A tyrosine on a helix, with three arginines and a glutamate close by, marks this site on a DUF1491 family protein. Loops bearing prolines, leucines and acidic residues make up much of the rest.

The target sequence: MTSRLKSAIWVSALVRRANGAGAFTAVRRRGAEEAGAIFVKVATLDGNAALYGPALPSLDREPEPGERLFTPLLPPGSPERDAEERMAREMRYDSDLWFVEIEDREGRSFLDLATD

The starting design, a helical minibinder of 87 residues: MSEEKIEKIKKLIKEAKKAMEEKAKEKGKSEEEIKFLVENLKLLMIQIARGGVDANKLIIKLKAKSKDELAKVMAKYFEKLKEILKE

This is the structural model for those sequences.
Amino acid sequence: MTSRLKSAIWVSALVRRANGAGAFTAVRRRGAEEAGAIFVKVATLDGNAALYGPALPSLDREPEPGERLFTPLLPPGSPERDAEERMAREMRYDSDLWFVEIEDREGRSFLDLATD
Amino acid sequence: MSEEKIEKIKKLIKEAKKAMEEKAKEKGKSEEEIKFLVENLKLLMIQIARGGVDANKLIIKLKAKSKDELAKVMAKYFEKLKEILKE
Repeated sequence: MTSRLKSAIWVSALVRRANGAGAFTAVRRRGAEEAGAIFVKVATLDGNAALYGPALPSLDREPEPGERLFTPLLPPGSPERDAEERMAREMRYDSDLWFVEIEDREGRSFLDLATD
Repeated sequence: MSEEKIEKIKKLIKEAKKAMEEKAKEKGKSEEEIKFLVENLKLLMIQIARGGVDANKLIIKLKAKSKDELAKVMAKYFEKLKEILKE
């Protein structure tokens, strides 16, 4: 496998992985096929959600092959409307982004998170 | 941030993407590499605009790579972004 999957393929794999684990997942907004930035909202079905976006590229370290690291933009337990408002702003800046929603009572993101 | 400043930033990002595409093609980067380079450039510019990352710190690191023409493009546009953000 190449170390840099196209965003569309990466998102498709996330959707399959999360749905396969019982976390209902859908693409809210399709972005640029090859390199669109990926944002993931995890709704816990209690009026709260977490929001994750791409971790910033490190100038000090080479990424592992196939690595896409994410960072929380809004922590678990945030009001879901805050995640929606944040994504509305992100989409104003970036017409190429992908917006994926996972619905999971356990709050599983299925993402690799940056330790930073 | 005002709508007017947001539009200036979006215009600058479009200019930066075009400049990076041109330079990366000149340096023999593949189409896939170019798309990731321009996406990374856009991501960093958005984070600078929001105050989520220190532009000066990034510019210093980029200028230390004095023979890297792609790094020069990034530093140039981060400098221009800083100027918009002052106003």

Every structure and change in binding described here comes from computation, not experiment.

The binder's second helix supplies most of the initial interface. Its Leu43 and Leu44 rest on the target's Pro54 to Pro57 stretch and its Ile46 on target Tyr93, while its Lys42 forms salt bridges with target Asp94 and Asp96. Each mutant is compared with the reference, the best design so far, and its mutations carry forward only if it becomes the new reference.

What does Phe36Leu do in the binder's second helix? The modelled interaction gets stronger, and this mutant becomes the reference. Phenylalanine lies against target Arg4 and Ala35, whereas leucine meets target Pro63 and Pro65, whose rings may suit its smaller, branched shape. Binder Ile9 and Ala49 also gain contact with target Tyr93, while some packing at target Glu34 and Ala35 is lost, so the benefit may involve a wider shift.

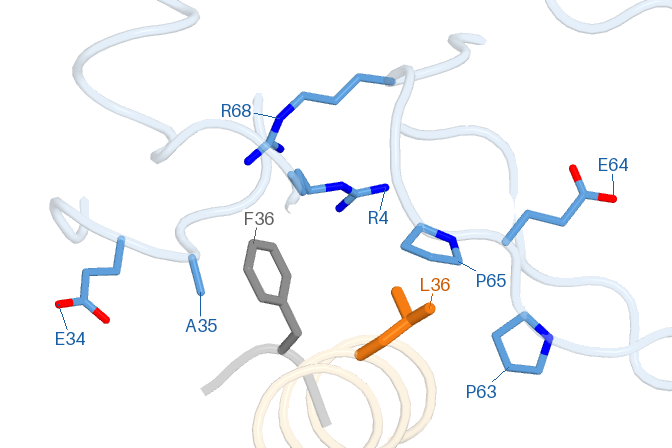
Phe36Leu, with the old side chain in gray, the new in orange, and target residues including Arg4, Ala35, Pro63 and Pro65 in blue. Only one of the repeated predictions is pictured each time, with dashes for its possible hydrogen bonds; some don't hold up in repeat predictions, and the text doesn't count them.

How does Leu62Met fare in the third helix? It weakens the predicted interaction. The leucine sits against target Leu59, and with methionine the binder cannot be placed reliably. A branched side chain may fit there better than a long, flexible one, though there are no new contacts to confirm it.

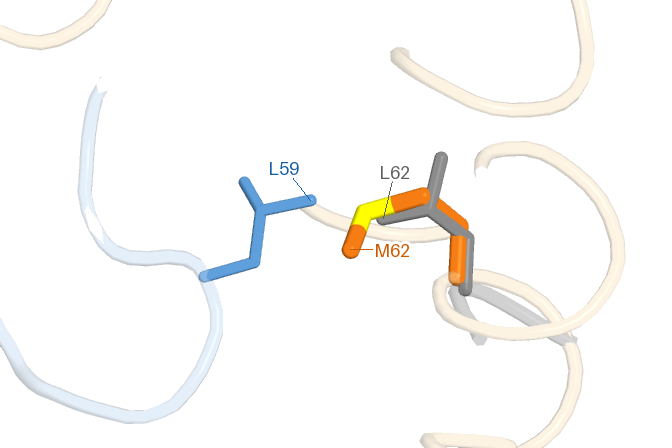
Leu62Met beside target Leu59.

What follows from Ile6Lys in the first helix? The computed interaction becomes much weaker. Isoleucine only grazes target Arg92, and the mutant has no dependable bound arrangement. Losing so light a contact hardly explains the result; a positive charge near the arginine, or disturbed packing within the binder, might.

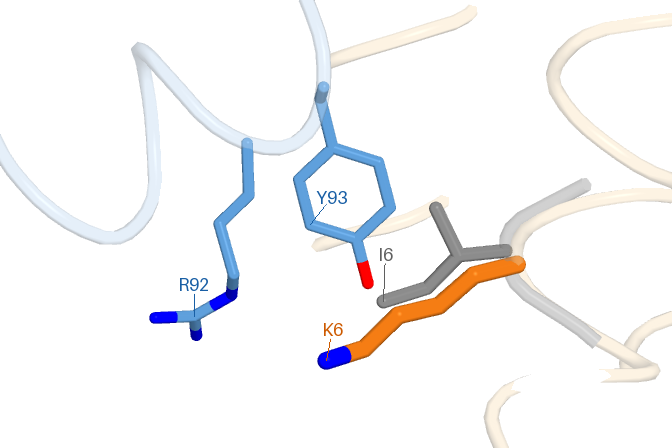
Ile6Lys with target Arg92 and Tyr93.

And Leu62His, back in the third helix? Predicted binding is far weaker. As with methionine, no trustworthy model of the complex emerges. The polar ring is probably a poor partner for target Leu59, and both substitutions suggest a contact that favors leucine's shape and hydrophobicity.

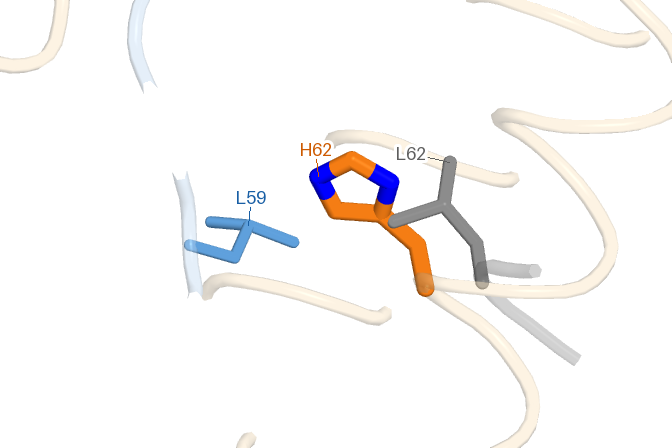
Leu62His next to target Leu59.

What happens with Arg50Leu, late in the second helix? The modelled interaction gets much stronger, making this the reference. Arginine forms a salt bridge with target Glu90, but also brings its charge close to target Arg86 and Arg89. Leucine nestles against target Arg89, Glu90 and Tyr93, with a backbone hydrogen bond to Arg89, and binder Ile6 now reaches that tyrosine too. Relief from repulsion and added nonpolar contact seem to outweigh the lost salt bridge.

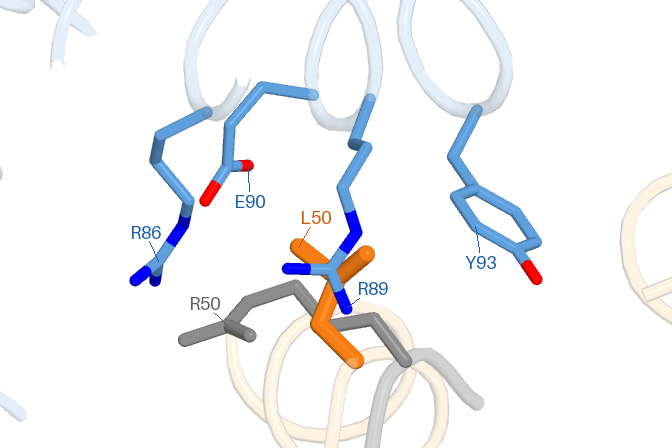
Arg50Leu among target Arg86, Arg89, Glu90 and Tyr93.

What if Lys29Arg, Leu36Ala, Leu37Ala and Leu43Ile arrive together? The result is a weaker computed interaction. In a binder loop, position 29 gives up its salt bridge with target Glu62. The two alanines lose nearly all the leucines' contact with the target's Pro63 to Pro65 segment, while Ile43 keeps target Pro54 and adds Pro57. Thinner coverage of that target loop is a plausible cause, but no single mutation can be blamed.

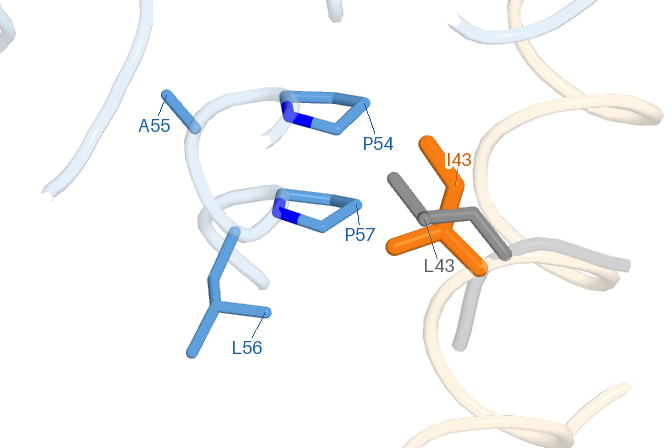
Leu43Ile with target Pro54, Ala55, Leu56 and Pro57.

Where does the charge reversal Lys42Glu lead? The modelled interaction weakens sharply. From the second helix, lysine pairs with both Asp94 and Asp96 of the target. Glutamate forfeits both salt bridges and sets a negative charge beside Asp94, so attraction presumably turns into repulsion.

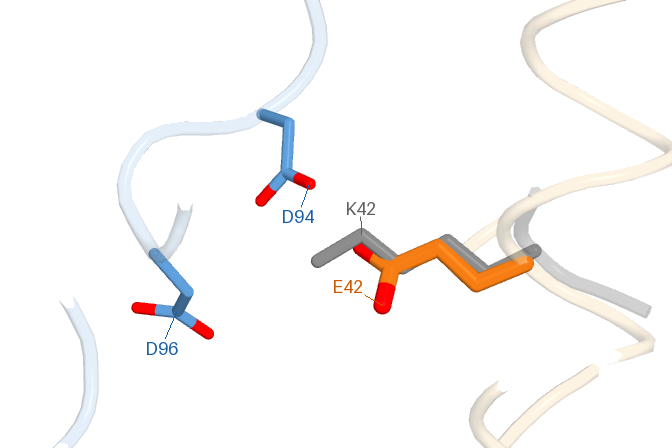
Lys42Glu with target Asp94 and Asp96.

How do Ile34Val, Leu36Ala, Leu50Arg and Gly52Glu work in combination? They leave the predicted interaction far weaker. In the reference, binder Ile34 and Gly52 have no lasting target contact, whereas Leu36 covers target Pro63 to Pro65 and Leu50 lies against target Arg89, Glu90 and Tyr93. The mutant's placement is uncertain, so the loss of those two leucines is only a likely explanation.

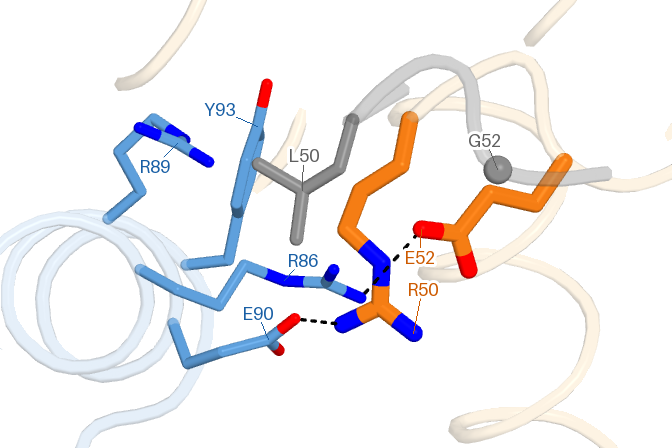
Leu50Arg and Gly52Glu with target Arg86, Arg89, Glu90 and Tyr93.

What comes of removing a second-helix charge with Glu39Gln? The computed interaction stays about the same, and the reference stands. Both side chains lean on target Ala35, a contact that apparently needs no charge. Elsewhere, binder Glu33 comes near the similarly charged target Glu62.

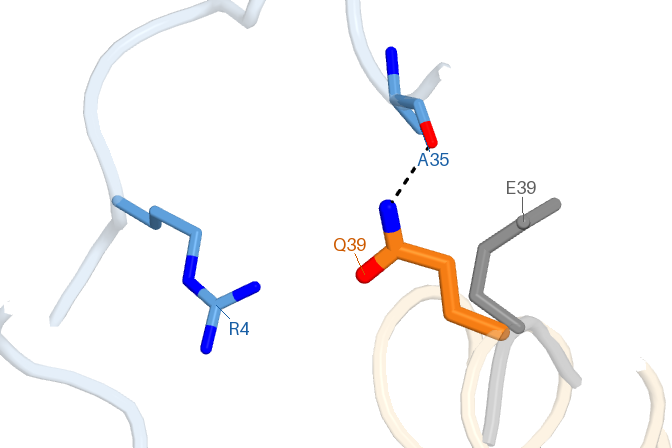
Glu39Gln with target Arg4 and Ala35.

How does the design respond to Glu3Trp in the first helix? Modelled binding hardly changes, so the mutation is left behind. Glutamate only brushes target Arg92 in this reference, and tryptophan finds no consistent partner. A large ring presumably adds little without a surface to rest on.

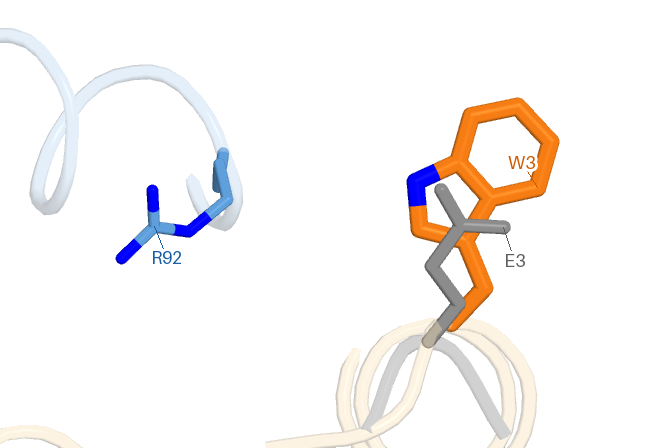
Glu3Trp with target Arg92.

What about Met1Pro, Ile6Val, Glu39Gln and Gly52Asn at once? The predicted interaction strengthens, and all four enter the reference. Where methionine skims target Tyr93, Pro1 makes a backbone hydrogen bond to target Arg92. Val6 preserves isoleucine's contacts with both residues. Gln39 only lightly meets target Arg4 and Ala35, and Asn52, in a loop, just reaches target Arg86 and Glu90. The new hydrogen bond may help, but only Glu39Gln has been tried alone, with little effect.

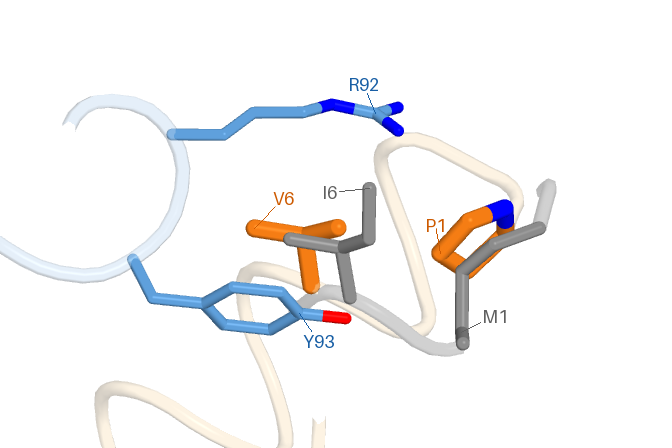
Ile6Val and Met1Pro beside target Arg92 and Tyr93.

What is the effect of Val6Leu, Ile9Lys, Lys35Asn and Ile46Tyr? In the model, the interaction gets much weaker. Leu6 keeps target Tyr93 but loses Arg92, and Asn35 gives up the salt bridge to target Glu34. Lys9 adds a hydrogen bond to target Tyr93, and Tyr46 touches the same target residues as isoleucine, Tyr93 and Asp94. Binder Pro1 also loses its hydrogen bond, and binder Lys42 its salt bridge to Asp94. Larger side chains around the target tyrosine may displace their neighbors, though the individual effects cannot be separated.

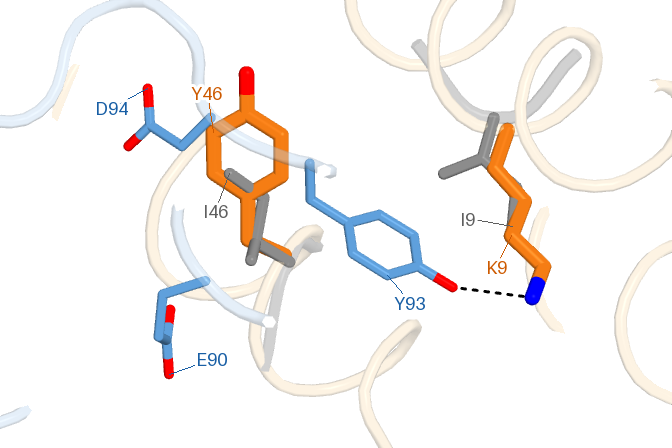
Ile46Tyr and Ile9Lys with target Glu90, Tyr93 and Asp94.

What does Leu50Arg do on its own? It greatly weakens the computed interaction. Arginine regains the salt bridge with target Glu90 and still touches Tyr93, but again lies near target Arg86 and Arg89, and binder Gln47 loses its hydrogen bond to Arg86. This supports the inference that a positive charge costs more here than one salt bridge repays.

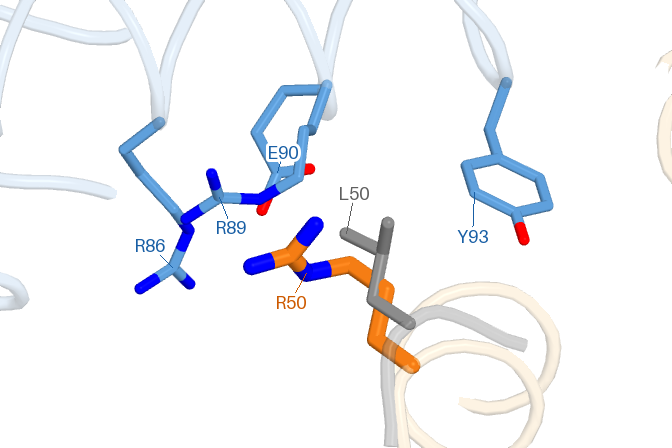
Leu50Arg amid target Arg86, Arg89, Glu90 and Tyr93.

How does Val53Ile play out in the loop after the second helix? The predicted interaction is essentially unchanged, as is the reference. Either side chain makes only glancing contact with target Leu56, so the extra carbon seems to bury little.

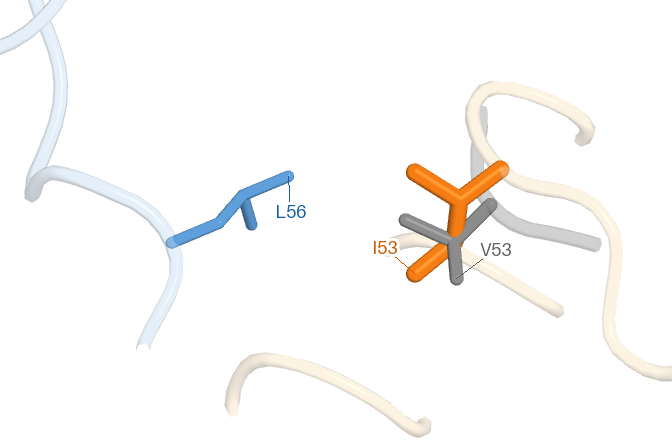
Val53Ile near target Leu56.

And Lys25Arg, in the first helix? Modelled binding holds level, and the mutation is not kept. Neither residue engages the target steadily, which probably explains why exchanging one positive side chain for another matters so little.

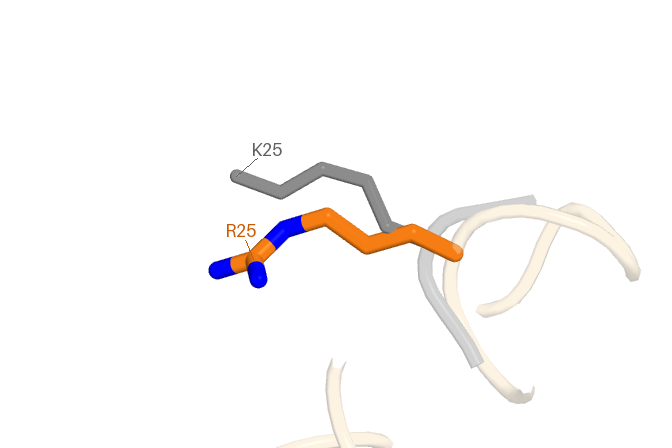
Lys25Arg, with no target residue near enough to be drawn.

What does Leu50Met bring? The computed interaction is about as strong as before, and leucine stays. Methionine covers the same target Arg89, Glu90 and Tyr93 and adds Arg86. This position appears to need an uncharged, hydrophobic side chain more than one exact shape.

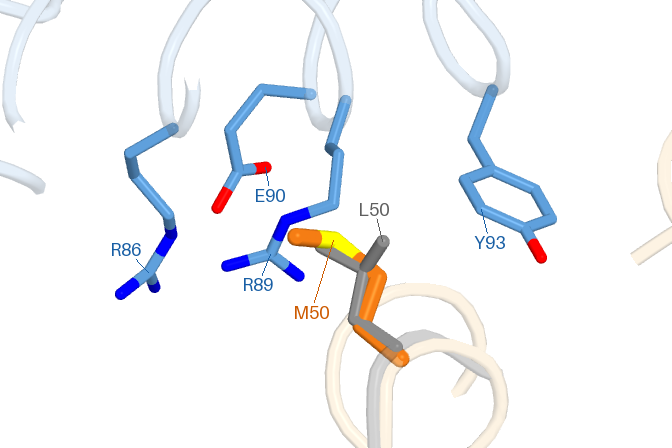
Leu50Met with target Arg86, Arg89, Glu90 and Tyr93.

The best design overall therefore carries Met1Pro, Ile6Val, Phe36Leu, Glu39Gln, Arg50Leu and Gly52Asn. Its predicted interaction is much stronger than that of the starting design, and its interface is modelled with confidence.

Its sequence: PSEEKVEKIKKLIKEAKKAMEEKAKEKGKSEEEIKLLVQNLKLLMIQIALGNVDANKLIIKLKAKSKDELAKVMAKYFEKLKEILKE

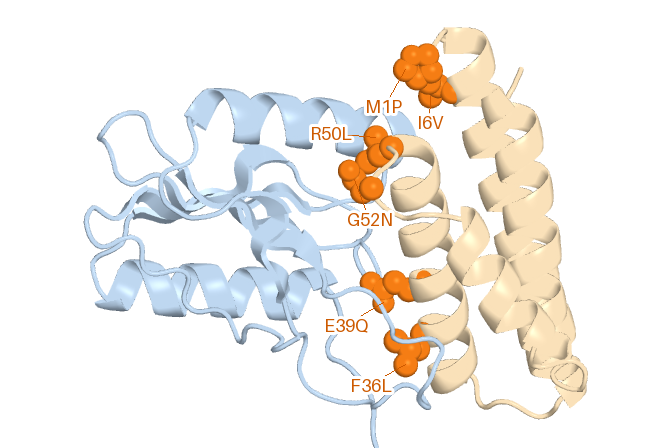
The whole final complex, with the target in pale blue, the binder in pale orange and the side chains that differ from the start as orange spheres.

What, then, does this target want? The predictions favor nonpolar side chains around target Tyr93, supplied by binder Val6, Ile9, Ile46, Ala49 and Leu50. Position 50 gives the clearest evidence, with leucine or methionine preferred over arginine. Along the target's proline-rich stretch, they favor binder Leu36 against Pro63 and binder Leu62 against Leu59, with binder Leu43 and Leu44 covering Pro54, Leu56 and Pro57.

Among the polar contacts, the best supported is binder Lys42 facing target Asp94 and Asp96. The final model also pairs binder Glu3, Lys35 and Lys61 with target Arg92, Glu34 and Asp60, respectively, though Glu3 appears replaceable. The predictions argue against a negative charge at binder position 42, lysine at 6, methionine or histidine at 62, and arginine at 50, where the available glutamate is flanked by the target's own arginines.